Interviewer: The target is a bacterial ubiquitin Mut7-C domain-containing protein, with the sequence MINVTVKLSADLRRYRPALKIDESLPLSVPEETTLLELLSGILQIPAHAIAIPIVNGVKCKLNQKLAEGDQVAFWPPMAGG

The starting antibody Fv is VH: QVQLVQSGAEVKKPGSSVKVSCKASGGTSSIGMLSWVRQAPGQGLEWMGWITSSDGDTNYAQKFQGRVIITADESSNTAYMELNSLKSEDTAVYYCAKGLLTPDPSSGIYYFTWGAIWGQGTMVTVSS VL: DIVLTQTPLSLPVSLGDQASISCRSSQSLLSSNGNSYLHWYLQKPGQSPKLLIYKASNRASGVPDRFSGSGSGTDFTLKISRVEAEDLGVYFCSQGRSRKSLTFGAGTKLELK

With each chain numbered sequentially, how does it sit?

Designer: All structures and outcomes here are model predictions and may not match real binding. Heavy-chain CDR-H3 lies along the target's Leu25–Ser28 strand and against Ile42, while CDR-H1 and CDR-H2 meet the Leu36–Gln44 stretch. The light chain reaches the target's Met1, Ser28 and Glu37.

Interviewer: Heavy-chain Gly108 grazes the target's Pro26. What does G108L do?

Designer: Predicted binding is about the same, so glycine stays. Leucine also just grazes Pro26, apparently adding little buried surface.

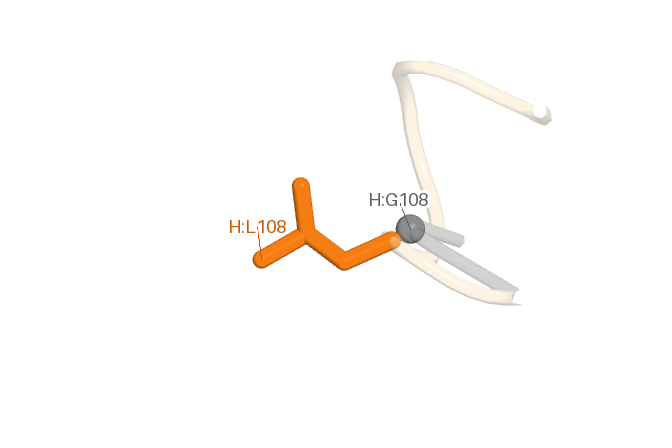
Heavy-chain G108L, with old side chains gray, new ones orange and target residues blue, though none is close enough to draw here. In every panel, a dashed line is a polar contact in that particular model; some don't hold up in repeat predictions, and the text doesn't count them.

Interviewer: And light-chain K100S, where lysine has no steady contact?

Designer: Predicted affinity rises, making this the best design so far. Serine only brushes the target's Glu32, but heavy-chain Thr28 and Met33 gain hydrogen bonds to the target's Gln44 and Gly41 as other contacts go. The benefit may come from a shifted fit.

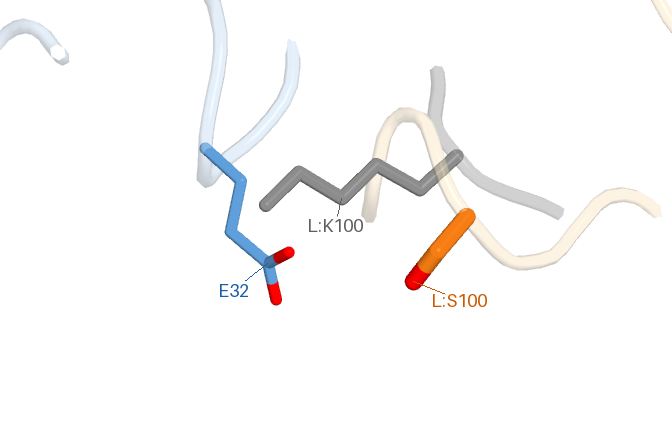
Light-chain K100S near the target's Glu32, with the old binder laid onto the new pose.

Interviewer: What about heavy-chain F112Y with light-chain S31A and R99S?

Designer: Phe112 touches the target's Ser28, Pro30 and Ile42, Ser31 skims Met1, and Arg99 salt-bridges Glu37. Computed binding goes down sharply, with no reliable placement of the antibody. No single mutation can be blamed.

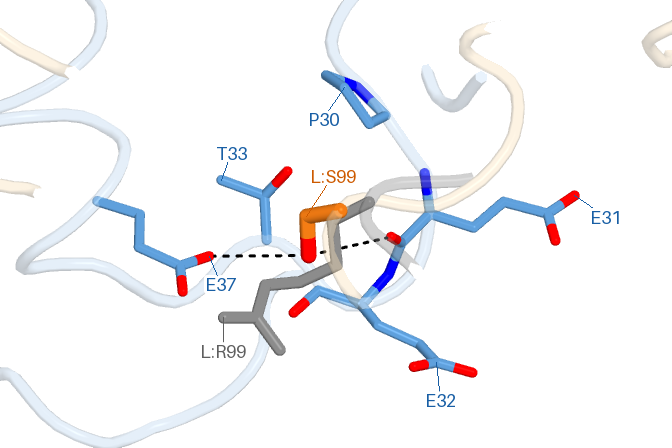
Light-chain R99S beside the target's Pro30–Thr33 and Glu37.

Interviewer: How do heavy-chain S30G and L101F fare with light-chain S32G?

Designer: Ser30 hydrogen-bonds to the target's Gln44, Leu101 rests against Leu27 and Ile42, and Ser32 bonds to Asn3 and Glu68. Predicted binding is much weaker and the arrangement uncertain. Phenylalanine may crowd that hydrophobic patch, or the glycines may loosen their loops.

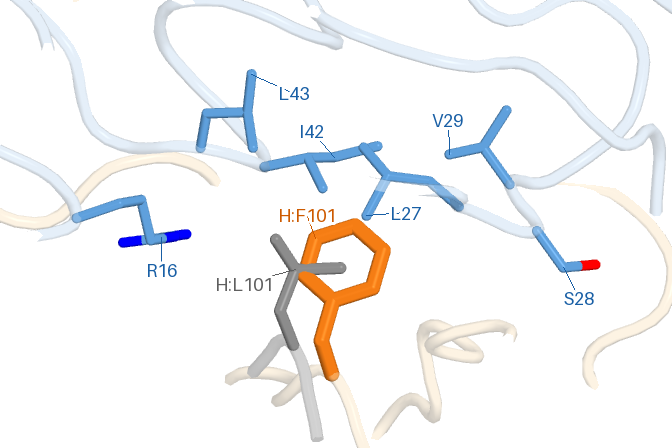
Heavy-chain L101F among target residues including Leu27, Ile42 and Leu43.

Interviewer: Suppose heavy-chain G108R, by the target's Pro26, joins light-chain Y37F, where tyrosine touches Met1 and hydrogen-bonds to Ser28?

Designer: Predicted affinity holds steady, and neither is kept. Arginine salt-bridges the target's Glu23, while phenylalanine keeps Met1 but loses the hydrogen bond. These may cancel, or both matter little.

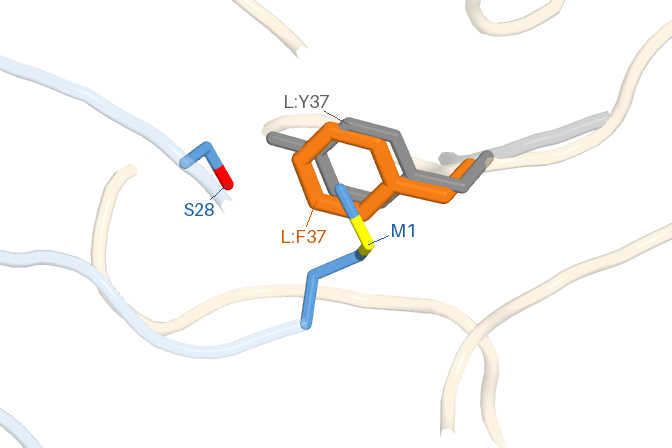
Light-chain Y37F with the target's Met1 and Ser28.

Interviewer: And heavy-chain G108F alone, at that glancing contact?

Designer: Predicted affinity falls steeply, leaving no dependable binding mode. The contacts don't explain it; perhaps a rigid ring disturbs the loop where flexible leucine and arginine fit.

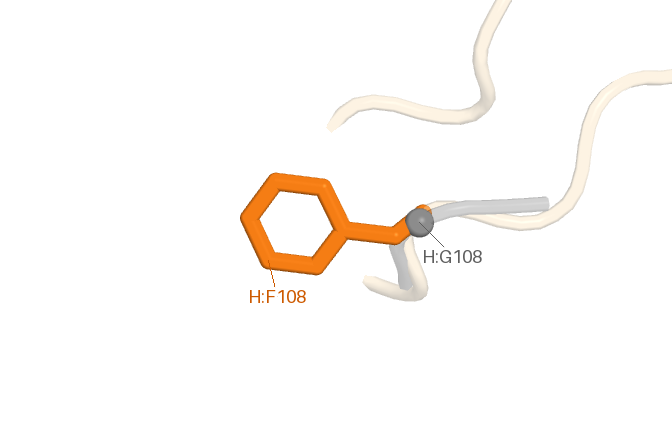
Heavy-chain G108F, with no target residue close enough to draw.

Interviewer: What comes of heavy-chain I109K with F112Y?

Designer: Ile109 lies against the target's Pro26 and Leu27, and Phe112 against Pro30 and Ile42. Computed binding goes far down, and the complex is poorly defined. Both add polarity at hydrophobic contacts, a plausible cost.

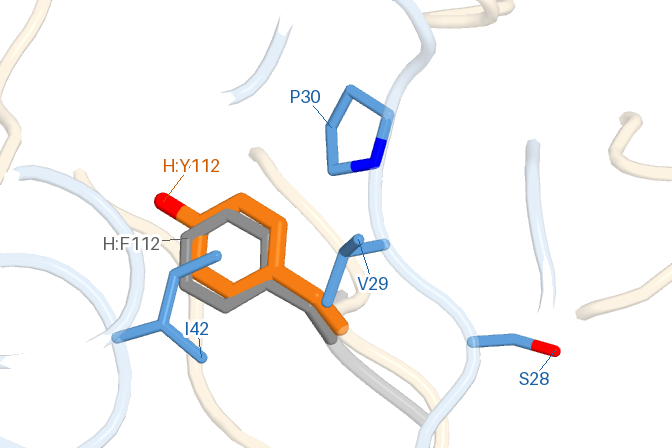
Heavy-chain F112Y by the target's Ser28–Pro30 and Ile42.

Interviewer: Heavy-chain Asp57 sits near the target's like-charged Glu37, which light-chain Arg99 salt-bridges. What if they change through D57K and R99I?

Designer: Predicted binding is stronger, and both enter the best design so far. Lys57 takes over the salt bridge, probably relieving repulsion. Ile99 fits against the target's Pro30, Glu32, Thr33 and Glu37 and retains a backbone bond to Glu31. Their separate shares are unknown.

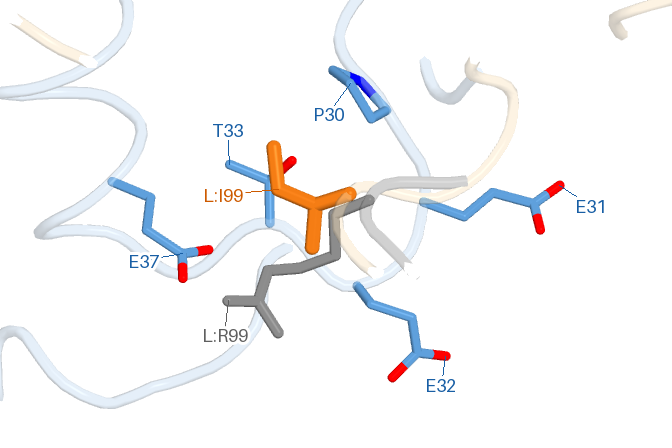
Light-chain R99I against the target's Pro30–Thr33 and Glu37.

Interviewer: How about heavy-chain M33I with light-chain I99L?

Designer: Met33 touches the target's Glu37 and Gly41, bonding to the latter's backbone, and Ile99 has the contacts just described. Predicted affinity falls, so both are dropped. Ile33 loses its backbone bond and Leu99 keeps only Pro30, suggesting a looser fit.

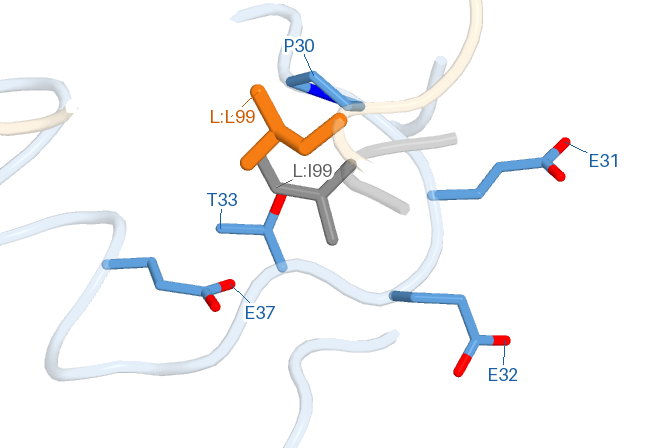
Light-chain I99L near the target's Pro30–Thr33 and Glu37.

Interviewer: And light-chain I99L by itself, at that same target loop?

Designer: Here predicted binding is far weaker. Leucine again reaches only Pro30, and heavy-chain backbone bonds to the target's Gly41 and Gln44 vanish. Isoleucine's branching near the backbone seems to suit this spot better. Why the double variant suffers less is unclear.

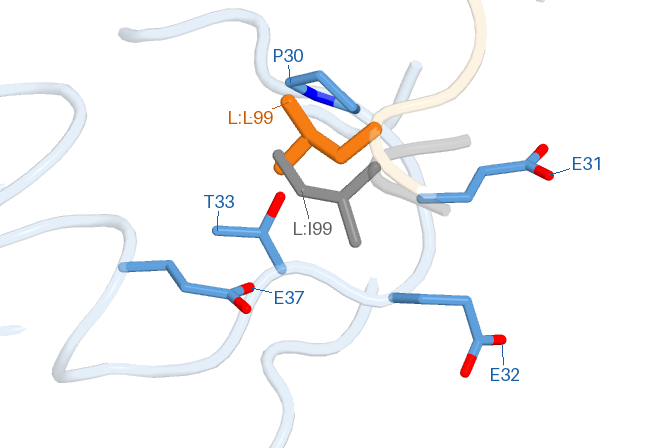
Light-chain I99L alone, with the target's Pro30–Thr33 and Glu37.

Interviewer: What happens with heavy-chain F112N and light-chain R97W?

Designer: Phe112 covers the target's Pro30 and Ile42, and Arg97 salt-bridges Glu31. Computed binding goes down heavily, without a trustworthy pose. Losing hydrophobic cover, losing the charge pair or adding tryptophan's bulk could each contribute.

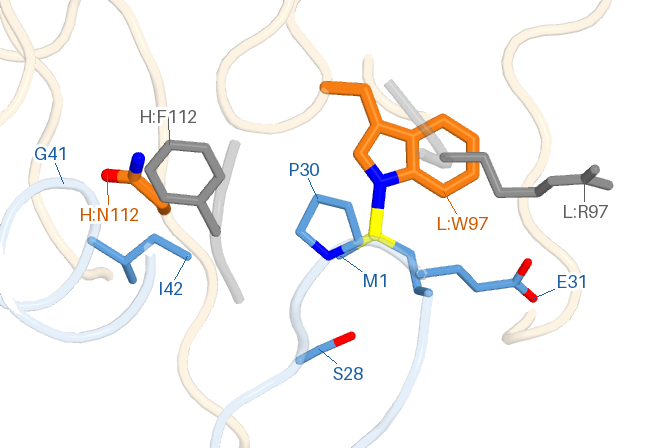
Heavy-chain F112N and light-chain R97W near target residues including Pro30, Glu31 and Ile42.

Interviewer: Take heavy-chain S30N, I31L and S54L together.

Designer: Ser30 and Ser54 hydrogen-bond to the target's Gln44 and Ser40, respectively; Ile31 has no lasting contact. Predicted affinity rises, and all three join the best design so far. Leu54 nestles against the target's Ser40, Gln44, Ile45 and Pro46, while heavy-chain Asp55 picks up the Ser40 bond. Asn30 leans on Gln44, and Leu31 stays clear. The added packing plausibly outweighs lost Gln44 hydrogen bonds, though no mutation is isolated.

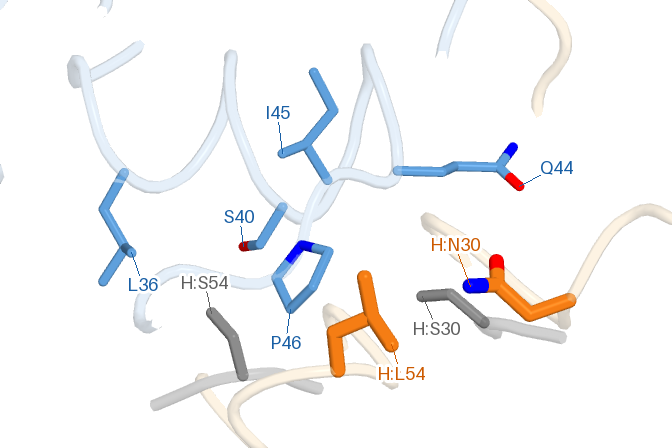
Heavy-chain S54L and S30N by the target's Leu36, Ser40 and Gln44–Pro46.

Interviewer: Heavy-chain Tyr111 touches the target's Ser28, and light-chain Tyr37 meets Ser28 and Met1. What of Y111K with Y37H?

Designer: Predicted binding becomes much weaker. Lys111 still touches Ser28, and His37 bonds to Met1's backbone but leaves Ser28. Contacts with the target's Asn3, Glu37 and Gly41 also slip, so the tyrosines may help seat the antibody.

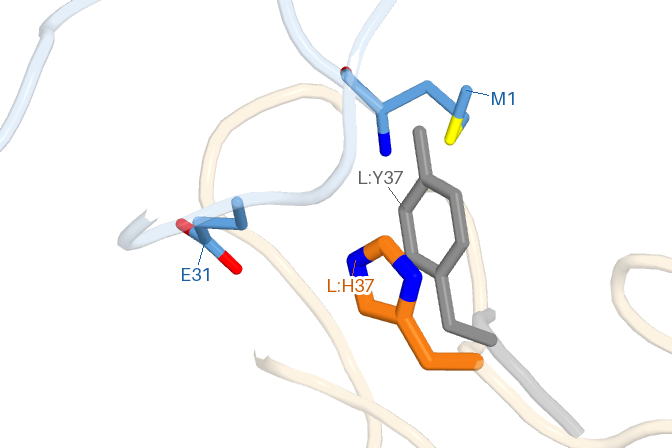
Light-chain Y37H with the target's Met1 and Glu31, the old binder laid onto the new pose.

Interviewer: And heavy-chain M33L and T52N with light-chain Y37D?

Designer: Met33 and Thr52 both contact the target's Gly41, and Tyr37 meets Met1 and Ser28. Computed binding is essentially unchanged, and none is adopted. Leu33 preserves the Gly41 backbone bond, and Asp37 still touches Met1. Asn52 bonds to the target's Ser40, perhaps offsetting heavy-chain Lys57's lost salt bridge.

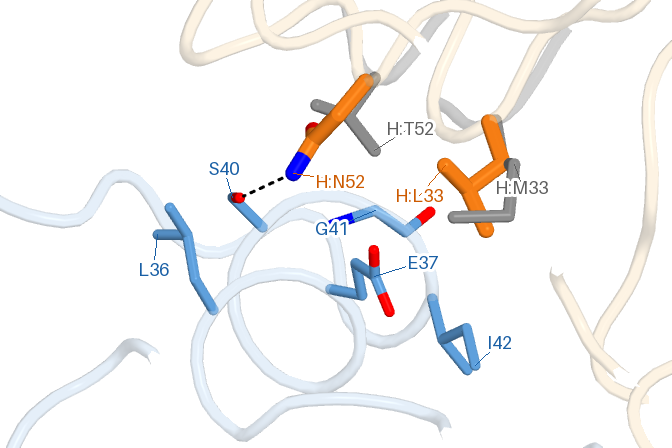
Heavy-chain M33L and T52N beside the target's Leu36, Glu37 and Ser40–Ile42.

Interviewer: What does heavy-chain M33T do alongside light-chain S31F?

Designer: Met33 spans the target's Glu37 and Gly41; Ser31 hydrogen-bonds to Met1's backbone. Predicted affinity falls a long way, and no clear pose emerges. Threonine may be too short, or phenylalanine too bulky and unable to make serine's bond.

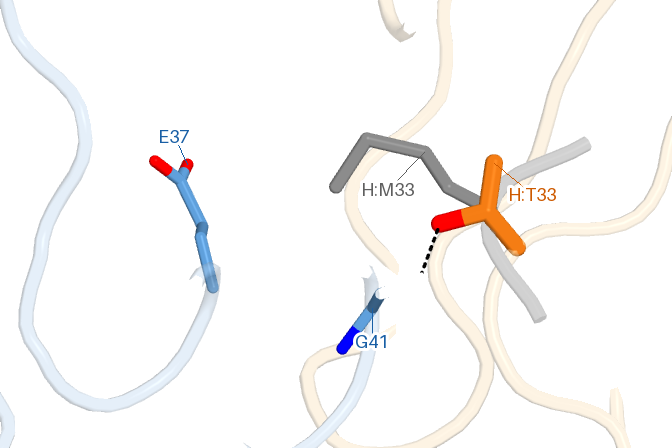
Heavy-chain M33T near the target's Glu37 and Gly41.

Interviewer: Consider heavy-chain F112Y with light-chain S32E and S98G.

Designer: Phe112 engages the target's Ser28, Pro30 and Ile42, Ser32 bonds to Asn3 and Glu68, and Ser98 skims Pro30–Glu32. The variant's predicted binding is far weaker. Tyr112 retains only Ile42, Gly98 grazes Pro30, and light-chain Glu32 loses serine's bonds and approaches the target's Glu31, probably repelling it.

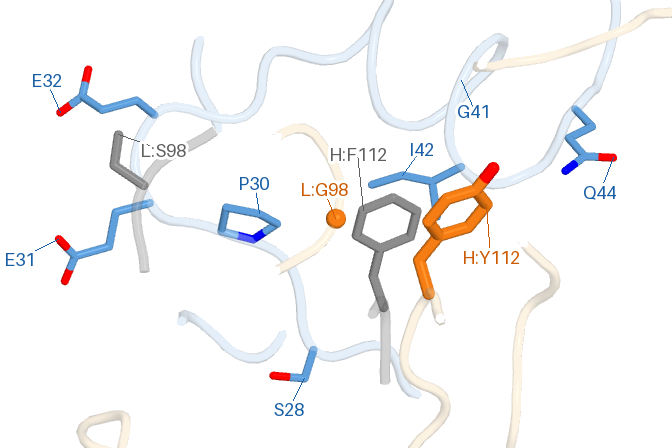
Heavy-chain F112Y and light-chain S98G near target residues including Ser28, Pro30 and Ile42.

Interviewer: What about heavy-chain F112I with light-chain G96H and R97S?

Designer: Phe112 has those same contacts, Gly96 brushes the target's Met1 and Pro30, and Arg97 pairs with Glu31. Predicted affinity stays about level, so nothing is carried forward. Ile112 holds Ile42, and Ser97 keeps the Glu31 backbone bond without the salt bridge. His96 rests on Pro30, possibly replacing phenylalanine's contact.

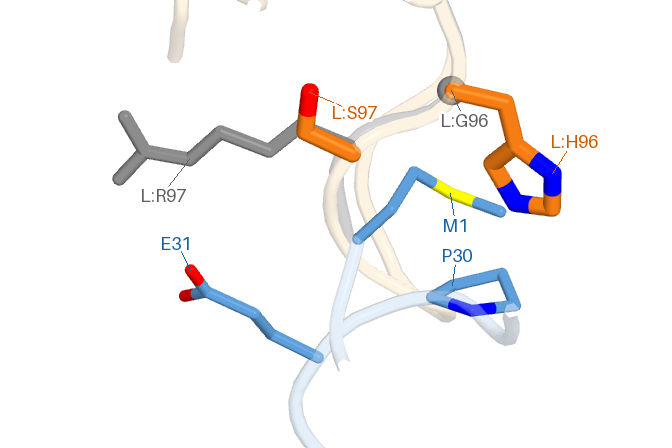
Light-chain R97S and G96H by the target's Met1, Pro30 and Glu31.

Interviewer: Which design is best overall?

Designer: The one with heavy-chain S30N, I31L, S54L and D57K and light-chain R99I and K100S. Its predicted binding is far stronger than the start's, with moderate confidence in the interface. Its sequence is VH: QVQLVQSGAEVKKPGSSVKVSCKASGGTSNLGMLSWVRQAPGQGLEWMGWITSLDGKTNYAQKFQGRVIITADESSNTAYMELNSLKSEDTAVYYCAKGLLTPDPSSGIYYFTWGAIWGQGTMVTVSS VL: DIVLTQTPLSLPVSLGDQASISCRSSQSLLSSNGNSYLHWYLQKPGQSPKLLIYKASNRASGVPDRFSGSGSGTDFTLKISRVEAEDLGVYFCSQGRSISSLTFGAGTKLELK

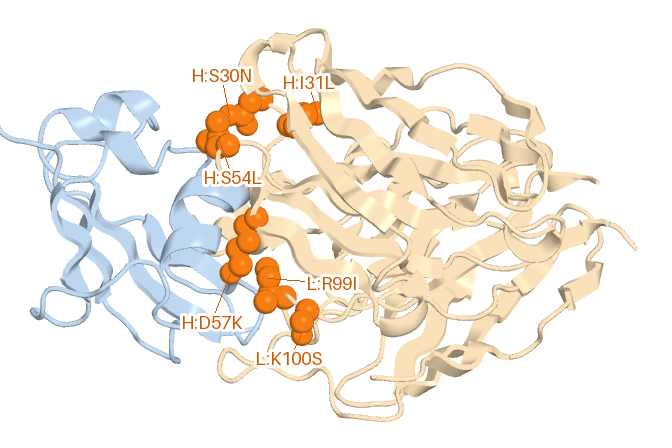
The final complex, with the target pale blue, the binder pale orange and changed side chains as orange spheres.

Interviewer: What does this target want from a binder?

Designer: The predictions favor heavy-chain Tyr110 and Phe112 pairing their backbones with the target's Pro26–Ser28 strand, and hydrophobic side chains at heavy-chain 101, 109 and 112 covering Leu27 and Ile42. On the heavy chain they also favor leucine at 54 by the target's Ile45 and Pro46, lysine at 57 facing Glu37, and methionine or leucine at 33 against Gly41. On the light chain they favor isoleucine at 99, serine at 100, and small hydrogen-bonding residues at 31 and 32 near the target's Met1 and Asn3.

The clearest things to avoid are leucine at light-chain 99 and phenylalanine at heavy-chain 108. Polar replacements at heavy-chain 112 and acidic side chains near the target's Glu31 or Glu37 also look unfavorable, though that evidence comes from combined mutations.